# Tuning a nanobody against a Mycobacteriales SGNH/GDSL hydrolase

The target is an SGNH/GDSL hydrolase family protein from Mycobacteriales. Its site combines helices and loops, with hydrophobic patches bordered by polar and acidic residues. Every structure and binding outcome here is computed, not measured.

Target sequence: MNSDCAQAGDDVGHLVAAQLPGVTFTDLACGGTTADLVENTSTALSPATRYVSISTGGNNEDFFMDLLQNCFVTAATCTPQVRQEAEDKLDRLGARLDSTYATVRAAAPNAEIVVLGYLRLLPDRAAGCIVDVTLGQDVVDFGNHIQHRLNDEVARAAERAGFTMVNRWQDGTNSVCAPDGQRHVSITGLGPGDEALPYHPTITGRRYAAGLIVDAFLNP

Starting nanobody: DVQLVESGGGLVQAGGSLGLSCAASGTTSIILYMGWYRQAPGKQREMVATSNFLGITVYADSAKGRFTISRDNAKNTVYLQMNSLKPEDTAVYYCNYLMLRRGRGYRKYWGQGTQVTVSS

The predicted pose of the binder on its target:
């Protein structure tokens, strides 16, 4: 199975592991279904696990893939129905995260557990950026709203589970519209400074996330 | 399933021109970029030119000023106009599409390749 979580998590987890000498650390990037995550949890975690980072929720019910296909390539397909379906998926997400987080805690009862929030893809203002041409301000506003809701659901679930939430939601200055070297999210998927898949974290964004995770583990 | 078909390769004299095309069939997927790569004997495949869904183009240094990528979105077709050809442009040219597939994520597709030979 080709999973978006595998692409998003592998580089961040490697960067975190390099900064945690001599301790057991596991990164649980979001995977396909909830069943896939539960299975990975039982094989990767134990009472000996000291640190866990979790990045999950965005692949629940194809949430991100549907948004990418319908809203983040062209505005014409970002209909009210598509937007309502995304809201409905988030309405259901909290209960699924509660179940997932409970499973992780049971499998790693002694670990410091950190939940990584999702990075911000879009700026506040589309003007001056190519996304104004392709998406327009209305779709950018919706995209920011729905991504913020995703992070809110993750944050609330983390709070209910007693996990630390690492929040990488920012003011939009590192979005797809930022200059090369500053951008945390690839926009073209082409060339230097943008070599990740479109709408995936750049190396700069992955280093930033890893730093926040390490800080959370070492400065609770 | 997605199939990519290149055409337009062949033999041309140095200083000449050649146009390549590549059409995608069997797809309802969103195409994020279309591009051309080439592989000369004994060398690794290298990017020549790409164009993404935002209309941004990227050219390899060896292609700038001589090659032009263009696309016809209605036909899901990408073109490469190659001018001022040199013997070192001799290679198999491959088209490459990056698509966003529901339920499968990001997928790259490659054509079978078309031979371009530039004689001195």
């Amino acid at each position: 199975m080709n999973s978006d979580c595998a692409q998003a998590g592998d580089d961040v987890g490697h960067l975190v592991a390099a900064q945690l000498p001599g301790v057991t650390f596991t990164d649980l990037a979001c995977g396909g279904t909830t069943a896939d995550l539960v299975e990975n949890t039982s094989t990767a975690l134990s009472p000996a696990t000291r640190y866990v980072s979790i990045s999950t929720g965005g692949n629940n019910e194809d949430f991100f893939m549907d948004l990418l296909q319908n809203c983040f390539v062209t505005a014409a397909t970002c209909t009210p129905q598509v937007r309502q379906e995304a809201e409905d998926k988030l309405d259901r997400l909290g209960a699924r995260l509660d179940s997932t987080y409970a499973t992780v805690r049971a499998a790693a009862p002694n670990a410091e557990i950190v939940v990584l929030g999702y990075l911000r893809l879009l700026p506040d203002r589309a003007a001056g950026c190519i996304v104004d041409v392709t998406l327009g301000q209305d779709v950018v506003d919706f995209g920011n709203h729905i991504q913020h809701r995703l992070n809110d659901e993750v944050a609330r679930a983390a709070e209910r589970a007693g996990f630390t939430m690492v929040n990488r939601w920012q003011d939009g200055t590192n979005s797809v519209c930022a200059p090369d070297g500053q951008r945390h999210v690839s926009i073209t998927g082409l060339g230097p400074g943008d070599e990740a898949l479109p709408y995936h974290p750049t190396i700069t964004g992955r280093r930033y996330a890893a730093g926040l995770i390490v800080d959370a583990f070492l400065n609770p | 399933d997605v199939q990519l078909v290149e055409s337009g390769g062949g033999l041309v004299q140095a200083g000449g021109s050649l146009g390549l095309s590549c059409a995608a069939s069997g797809t309802t997927s969103i195409i994020l970029y279309m591009g051309w790569y080439r592989q000369a004997p004994g060398k690794q495949r290298e990017m020549v030119a790409t164009s993404n869904f935002l209309g941004i183009t990227v050219y390899a240094d060896s292609a700038k000023g001589r090659f032009t990528i263009s696309r016809d979105n209605a036909k899901n077709t990408v073109y490469l106009q190659m001018n001022s050809l040199k013997p070192e442009d001799t290679a198999v040219y491959y088209c490459n599409y990056l698509m966003l597939r529901r339920g499968r994520g990001y997928r790259k597709y490659w054509g079978q390749g078309t031979q371009v030979t530039v004689s001195s």

Numbering runs sequentially along each chain, without an antibody scheme. Each round changes the binder and is judged against the incumbent, the best design so far.

## Round 1: L32D/Y106N

L32D/Y106N yields a binder predicted to grip far less firmly than the starting design, and is dropped. In CDR3, Y106 had rested against target L68, L197 and H200 and hydrogen-bonded to the P198 backbone, while L32 in CDR1 grazed target V73. The variant has no reliable pose. Losing hydrophobic surface may hurt, but neither change is isolated.

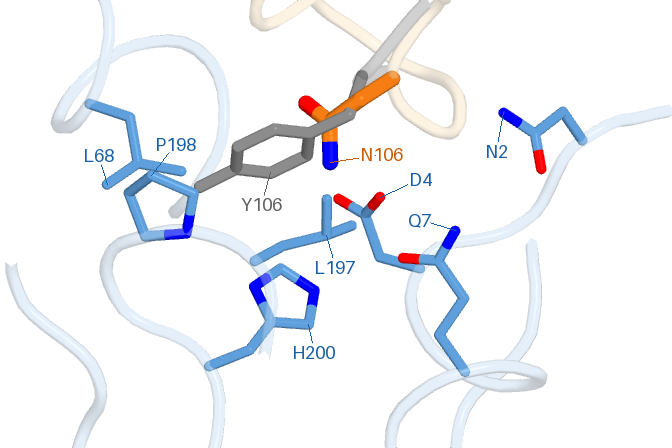
Y106N overlaid on the earlier pose near target L68, L197 and H200, with the old side chain gray, the new one orange and target residues blue. In every panel, a dashed line is a polar contact in that particular model; the text counts only contacts that most of the models share.

## Round 2: L100M

For L100M, the predicted binding verdict is unfavorable, so leucine stays. This CDR3 residue had touched target M65, L68 and Q69, with a backbone hydrogen bond to Q69. Methionine is also hydrophobic, and without a dependable pose the loss is unexplained.

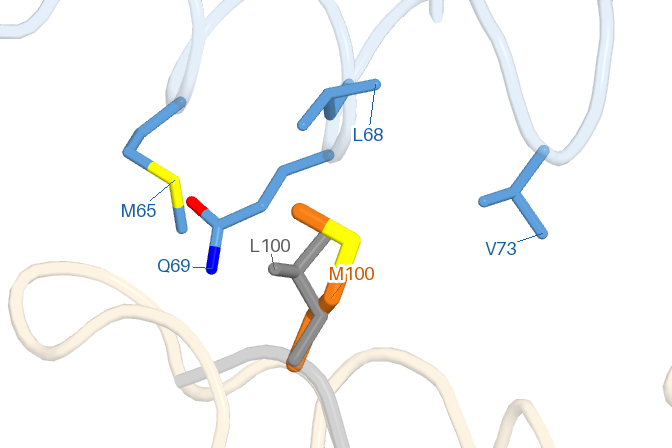
L100M overlaid on the earlier pose beside target M65, L68 and Q69.

## Round 3: L54F

With L54F, the modelled complex weakens, and the change is discarded. L54 in CDR2 sits against target I130, T134 and I187. A rigid ring may fit that patch poorly, though the variant cannot be placed with confidence.

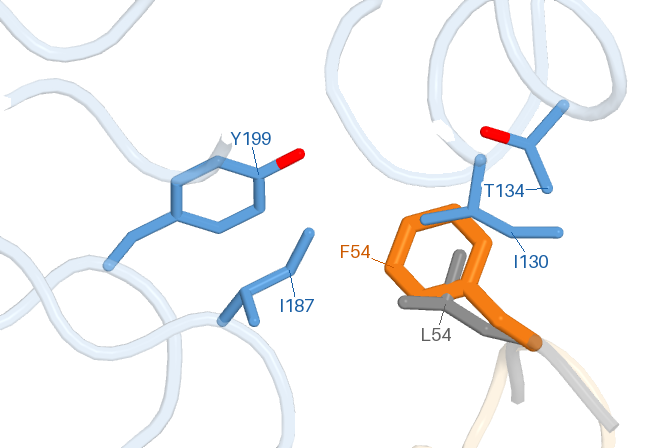
L54F on the earlier pose among target I130, T134 and I187.

## Round 4: L54R/Y106W

Against the incumbent, L54R/Y106W ranks far lower for predicted binding and is rejected. It puts a charge where leucine met target I130 and I187, and removes the tyrosine hydroxyl near target P198. Either could be costly, and no trustworthy pose emerges.

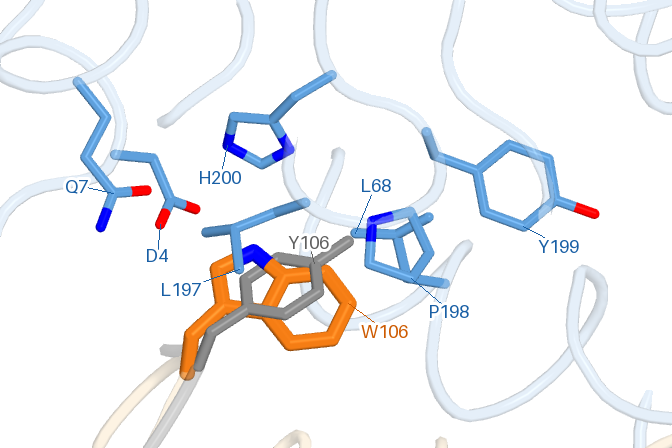
Y106W on the earlier pose near target L197, P198 and H200.

## Round 5: R101Y

The R101Y variant is a weaker predicted binder than the incumbent, so arginine stays. R101 in CDR3 only brushes target Q69, and the variant's pose is uncertain, so contacts do not explain this.

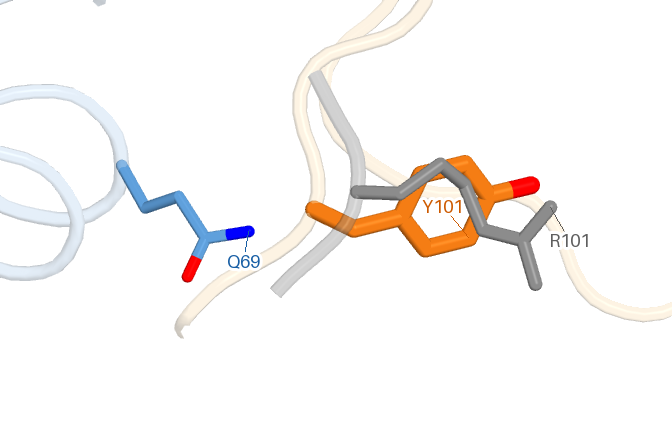
R101Y on the earlier pose beside target Q69.

## Round 6: R102Y

R102Y yields a binder expected to hold the target less firmly, and is set aside. R102 in CDR3 had formed a salt bridge with target D66 and leaned on Q69. No convincing pose results, but losing that charge pair is a likely cause.

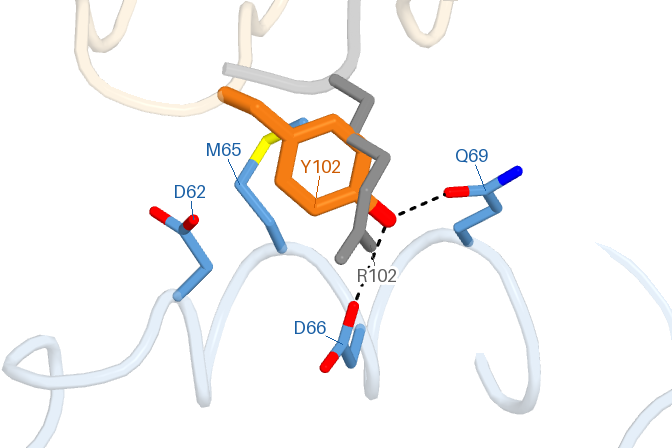
R102Y with target D62, M65, D66 and Q69.

## Round 7: I30V/V58M

Looking at I30V/V58M, the computed verdict is neutral, and the incumbent stands. In CDR1, the smaller V30 retains isoleucine's contacts with target Q69 and V73. In CDR2, M58 gives up valine's packing against target L190 and merely skims G191. Binder L32 picks up target P198, perhaps compensating.

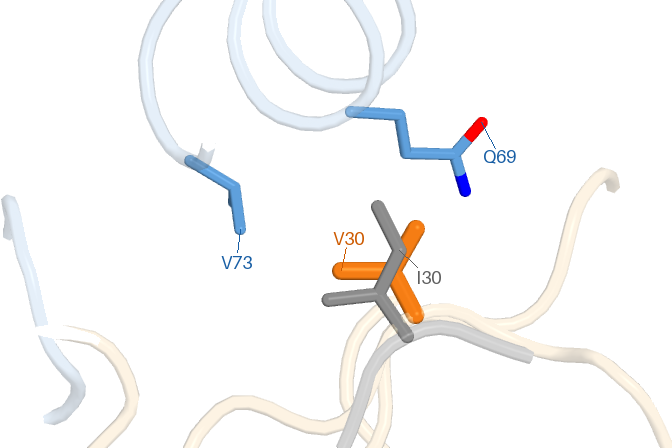
I30V beside target Q69 and V73.

## Round 8: I30L/L100M/Y106E

With I30L/L100M/Y106E, the modelled complex stays about as strong, and nothing is kept. The pose shifts, though. Binder residue 30 trades target V73 for M65 and L68, while residue 100 trades target L68 and Q69 for F64. E106 leaves tyrosine's hydrophobic partners and hydrogen-bonds to target G31 and H200. Binder L54 loses target I130 and T134, so gains and losses may cancel.

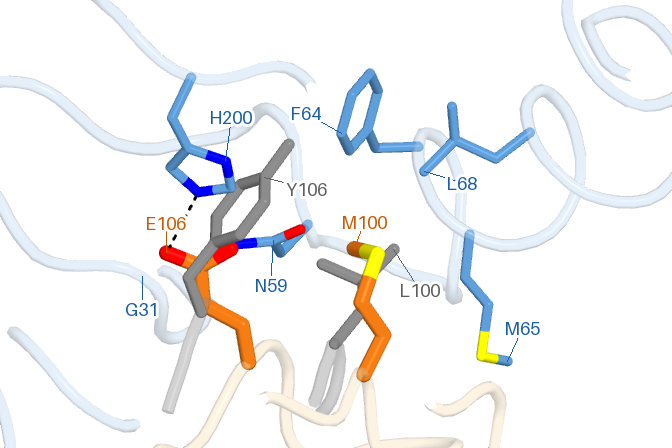
Y106E and L100M near target G31, F64, M65 and H200, with the old binder overlaid on the new pose.

## Round 9: N52A/K108R

N52A/K108R ranks higher for predicted binding and becomes the incumbent. In CDR2, N52 had only grazed target I187, T188 and L190, and alanine just brushes T188. In CDR3, K108 had no steady partner, whereas R108 hydrogen-bonds to the target A196 backbone. Binder Y33 also gains a bond to the target T188 backbone, although binder I30 and L54 lose some packing. The new bonds plausibly help, but neither change can take sole credit.

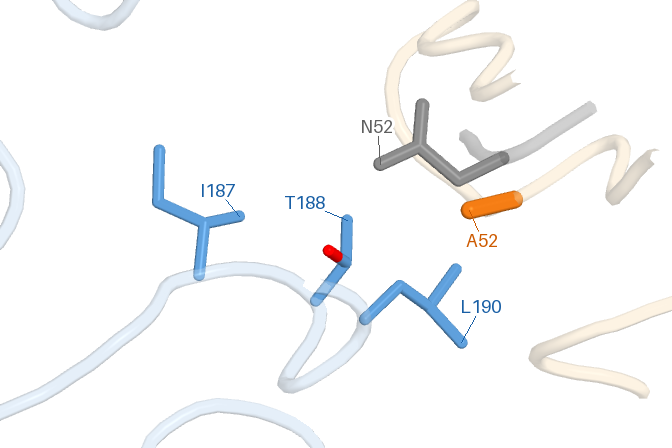
N52A beside target I187, T188 and L190.

## Round 10: F53Y/G105F

The F53Y/G105F variant is about level with the incumbent in predicted binding and is not adopted. Y53 in CDR2 keeps phenylalanine's contacts with target V73, I187, P198 and Y199, adding a hydrogen bond to the I187 backbone. F105 in CDR3, like glycine, finds no lasting partner. Binder R104 gains a salt bridge to target D66, possibly offset by binder Y106 losing its bond to target P198 and its packing against H200.

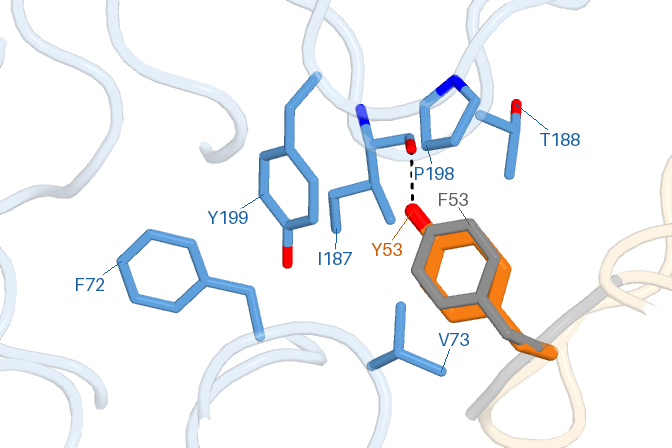
F53Y among target V73, I187, P198 and Y199.

## Round 11: F53P

F53P yields a binder predicted to grip far more firmly, and it takes over as incumbent. Of the ring's partners, proline keeps only target Y199. Its binder neighbours move in, A52 against target T188 and L54 against target I187, while binder L32 leaves target V73. Proline restricts the backbone and takes less room, so it may let CDR2 seat better.

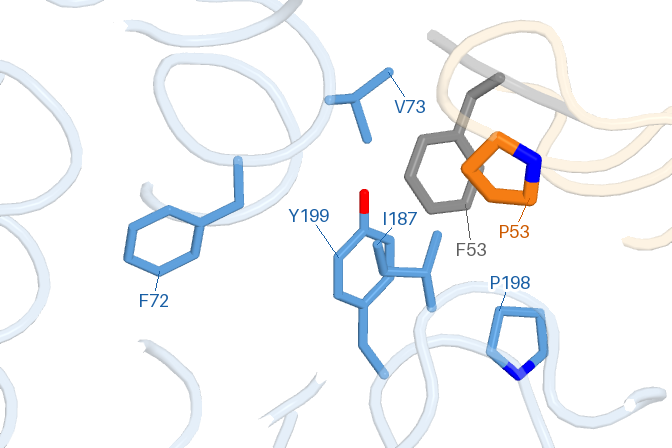
F53P with target V73, I187, P198 and Y199.

## Round 12: L100M

For L100M on this background, the predicted verdict is neutral, and leucine remains. Leucine here touches target M65, and methionine adds L68 to no evident benefit. The same change hurt in round 2, so its effect depends on context.

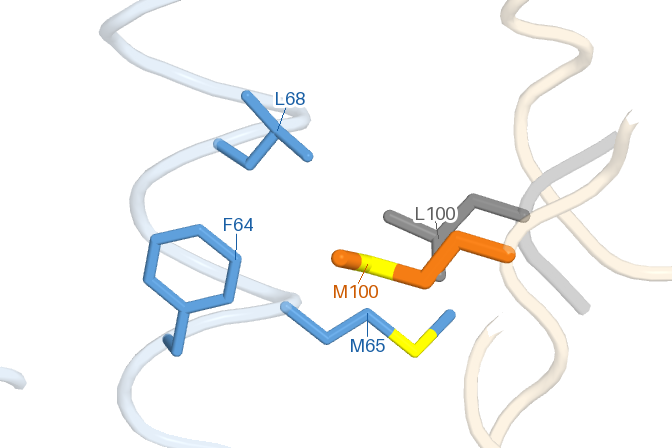
L100M beside target F64, M65 and L68.

## Round 13: L32W

Owing to L32W, the modelled complex weakens sharply, and the change is dropped. Tryptophan keeps leucine's contacts with target L68 and P198 and adds V73 and Y199, but binder P53 loses its hold on target Y199. The bulky indole may be crowding CDR2 out of position.

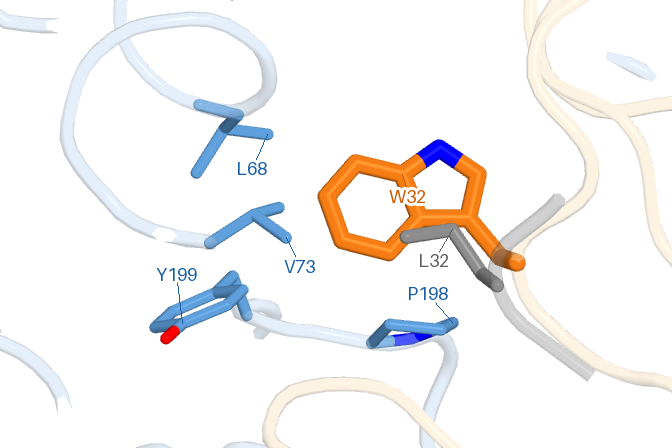
L32W among target L68, V73, P198 and Y199.

## Round 14: A52T/L100Y

Benchmarked against the incumbent, A52T/L100Y ranks lower for computed binding and is discarded. T52 meets target T188 as alanine did. Y100 extends beyond target M65 to E61 and D62, hydrogen-bonding to the latter. Meanwhile binder R102 loses its salt bridge to target D62, and binder L32 loses target P198. Tyrosine may displace a better partner for that acid, though threonine could contribute.

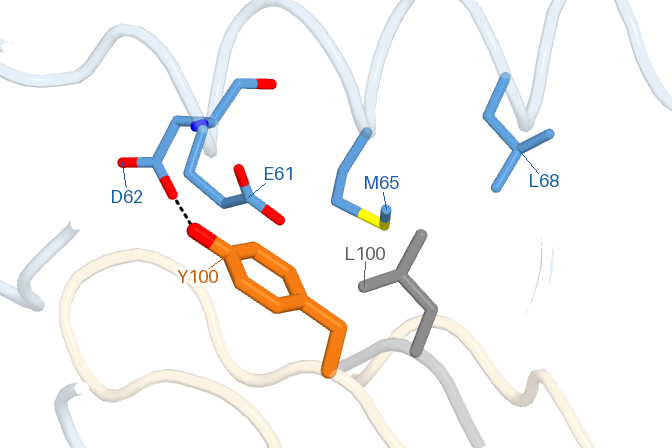
L100Y near target E61, D62 and M65.

## Round 15: Y33R/L98V/Y106A

The Y33R/L98V/Y106A variant is a stronger predicted binder and becomes the incumbent. R33 in CDR1 preserves tyrosine's packing against target L190 and P198 and its bond to the T188 backbone, and adds one to the A196 backbone. Arginine suits such a spot, with a nonpolar stem and a tip that can donate to several carbonyls.

In CDR3, V98 keeps leucine's partners, target L197 and P198, while A106 surrenders nearly all of tyrosine's contacts. The pose shifts, bringing framework Y37 onto target E195, binder P53 onto target I187 and binder L100 onto target Q69. The large ring is evidently dispensable here, but the gain belongs to the changes jointly.

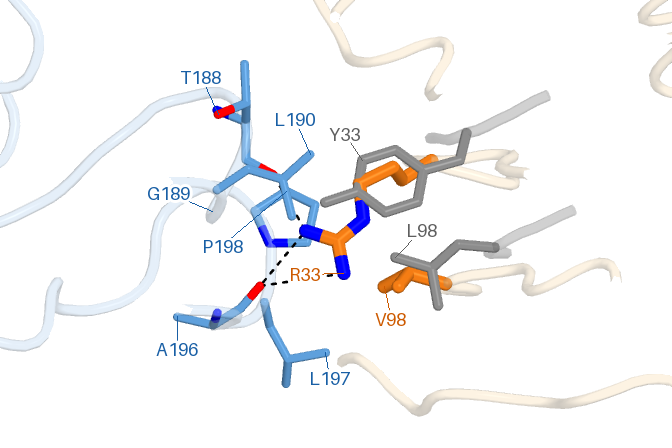
Y33R and L98V with target T188, L190, A196, L197 and P198.

## Round 16: T28V/I30L/L100M

T28V/I30L/L100M yields a binder expected to grip about as firmly, so the incumbent holds. Residue 28 in CDR1 has no steady target contact in either form. L30 adds target L68 to isoleucine's Q69 contact, while M100 keeps target M65 and L68 but releases Q69. This looks like an even trade.

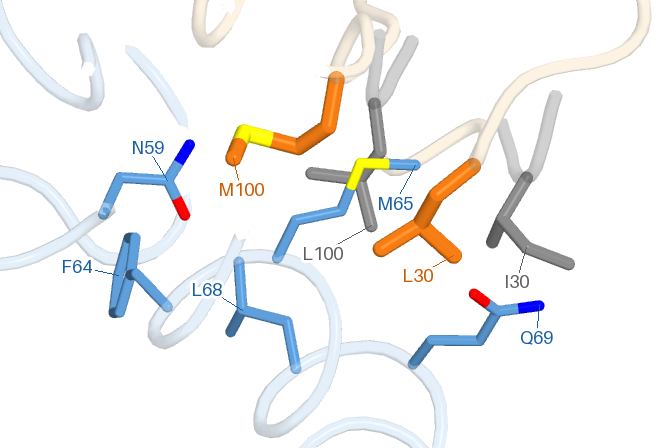
L100M and I30L near target N59, M65, L68 and Q69.

## Round 17: I30L/L100M

For I30L/L100M, the predicted verdict is neutral, and neither change is kept. Again L30 gains target L68 and M100 loses target Q69. The match with round 16 suggests T28V does little.

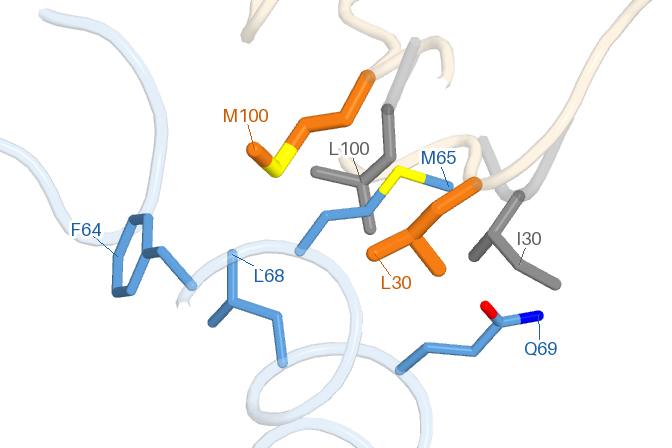
L100M and I30L beside target F64, M65, L68 and Q69.

## What the target wants from a binder

The best design comes from round 15. It carries Y33R/N52A/F53P/L98V/Y106A/K108R, has a confidently modelled interface and is predicted to bind far better than the start.

Final sequence: DVQLVESGGGLVQAGGSLGLSCAASGTTSIILRMGWYRQAPGKQREMVATSAPLGITVYADSAKGRFTISRDNAKNTVYLQMNSLKPEDTAVYYCNYVMLRRGRGARRYWGQGTQVTVSS

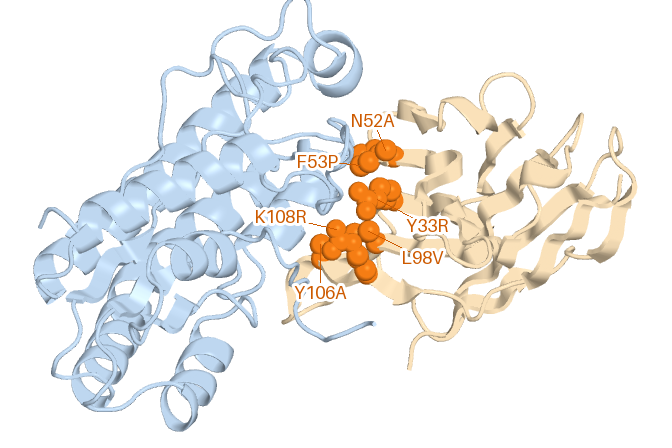
The final complex, with the target pale blue, the binder pale orange and side chains that differ from the start as orange spheres.

The predictions favor hydrogen-bond donors facing the target's loop backbone. Binder R33 reaches target T188 and A196, and binder R108 now reaches target E195. Around them, compact side chains do well: binder L32, A52, P53 and V98 together cover target I187, T188 and L197 to Y199. Proline at binder position 53 is the clearest single gain.

Along the helices, the predictions favor medium aliphatic residues, with binder L54 against target I130 and T134, and binder L100 against target M65, L68 and Q69. They also favor positive charge in CDR3, where R102 pairs with target D62 and D66, and R104 with target D4.

They argue against aromatics at binder positions 32, 54, 101 and 102. Tyrosine at 100 and charges at 32 or 54 also look risky, though those appear only alongside other changes. Extra contacts alone are a poor guide, so check whether a larger side chain costs its neighbours theirs.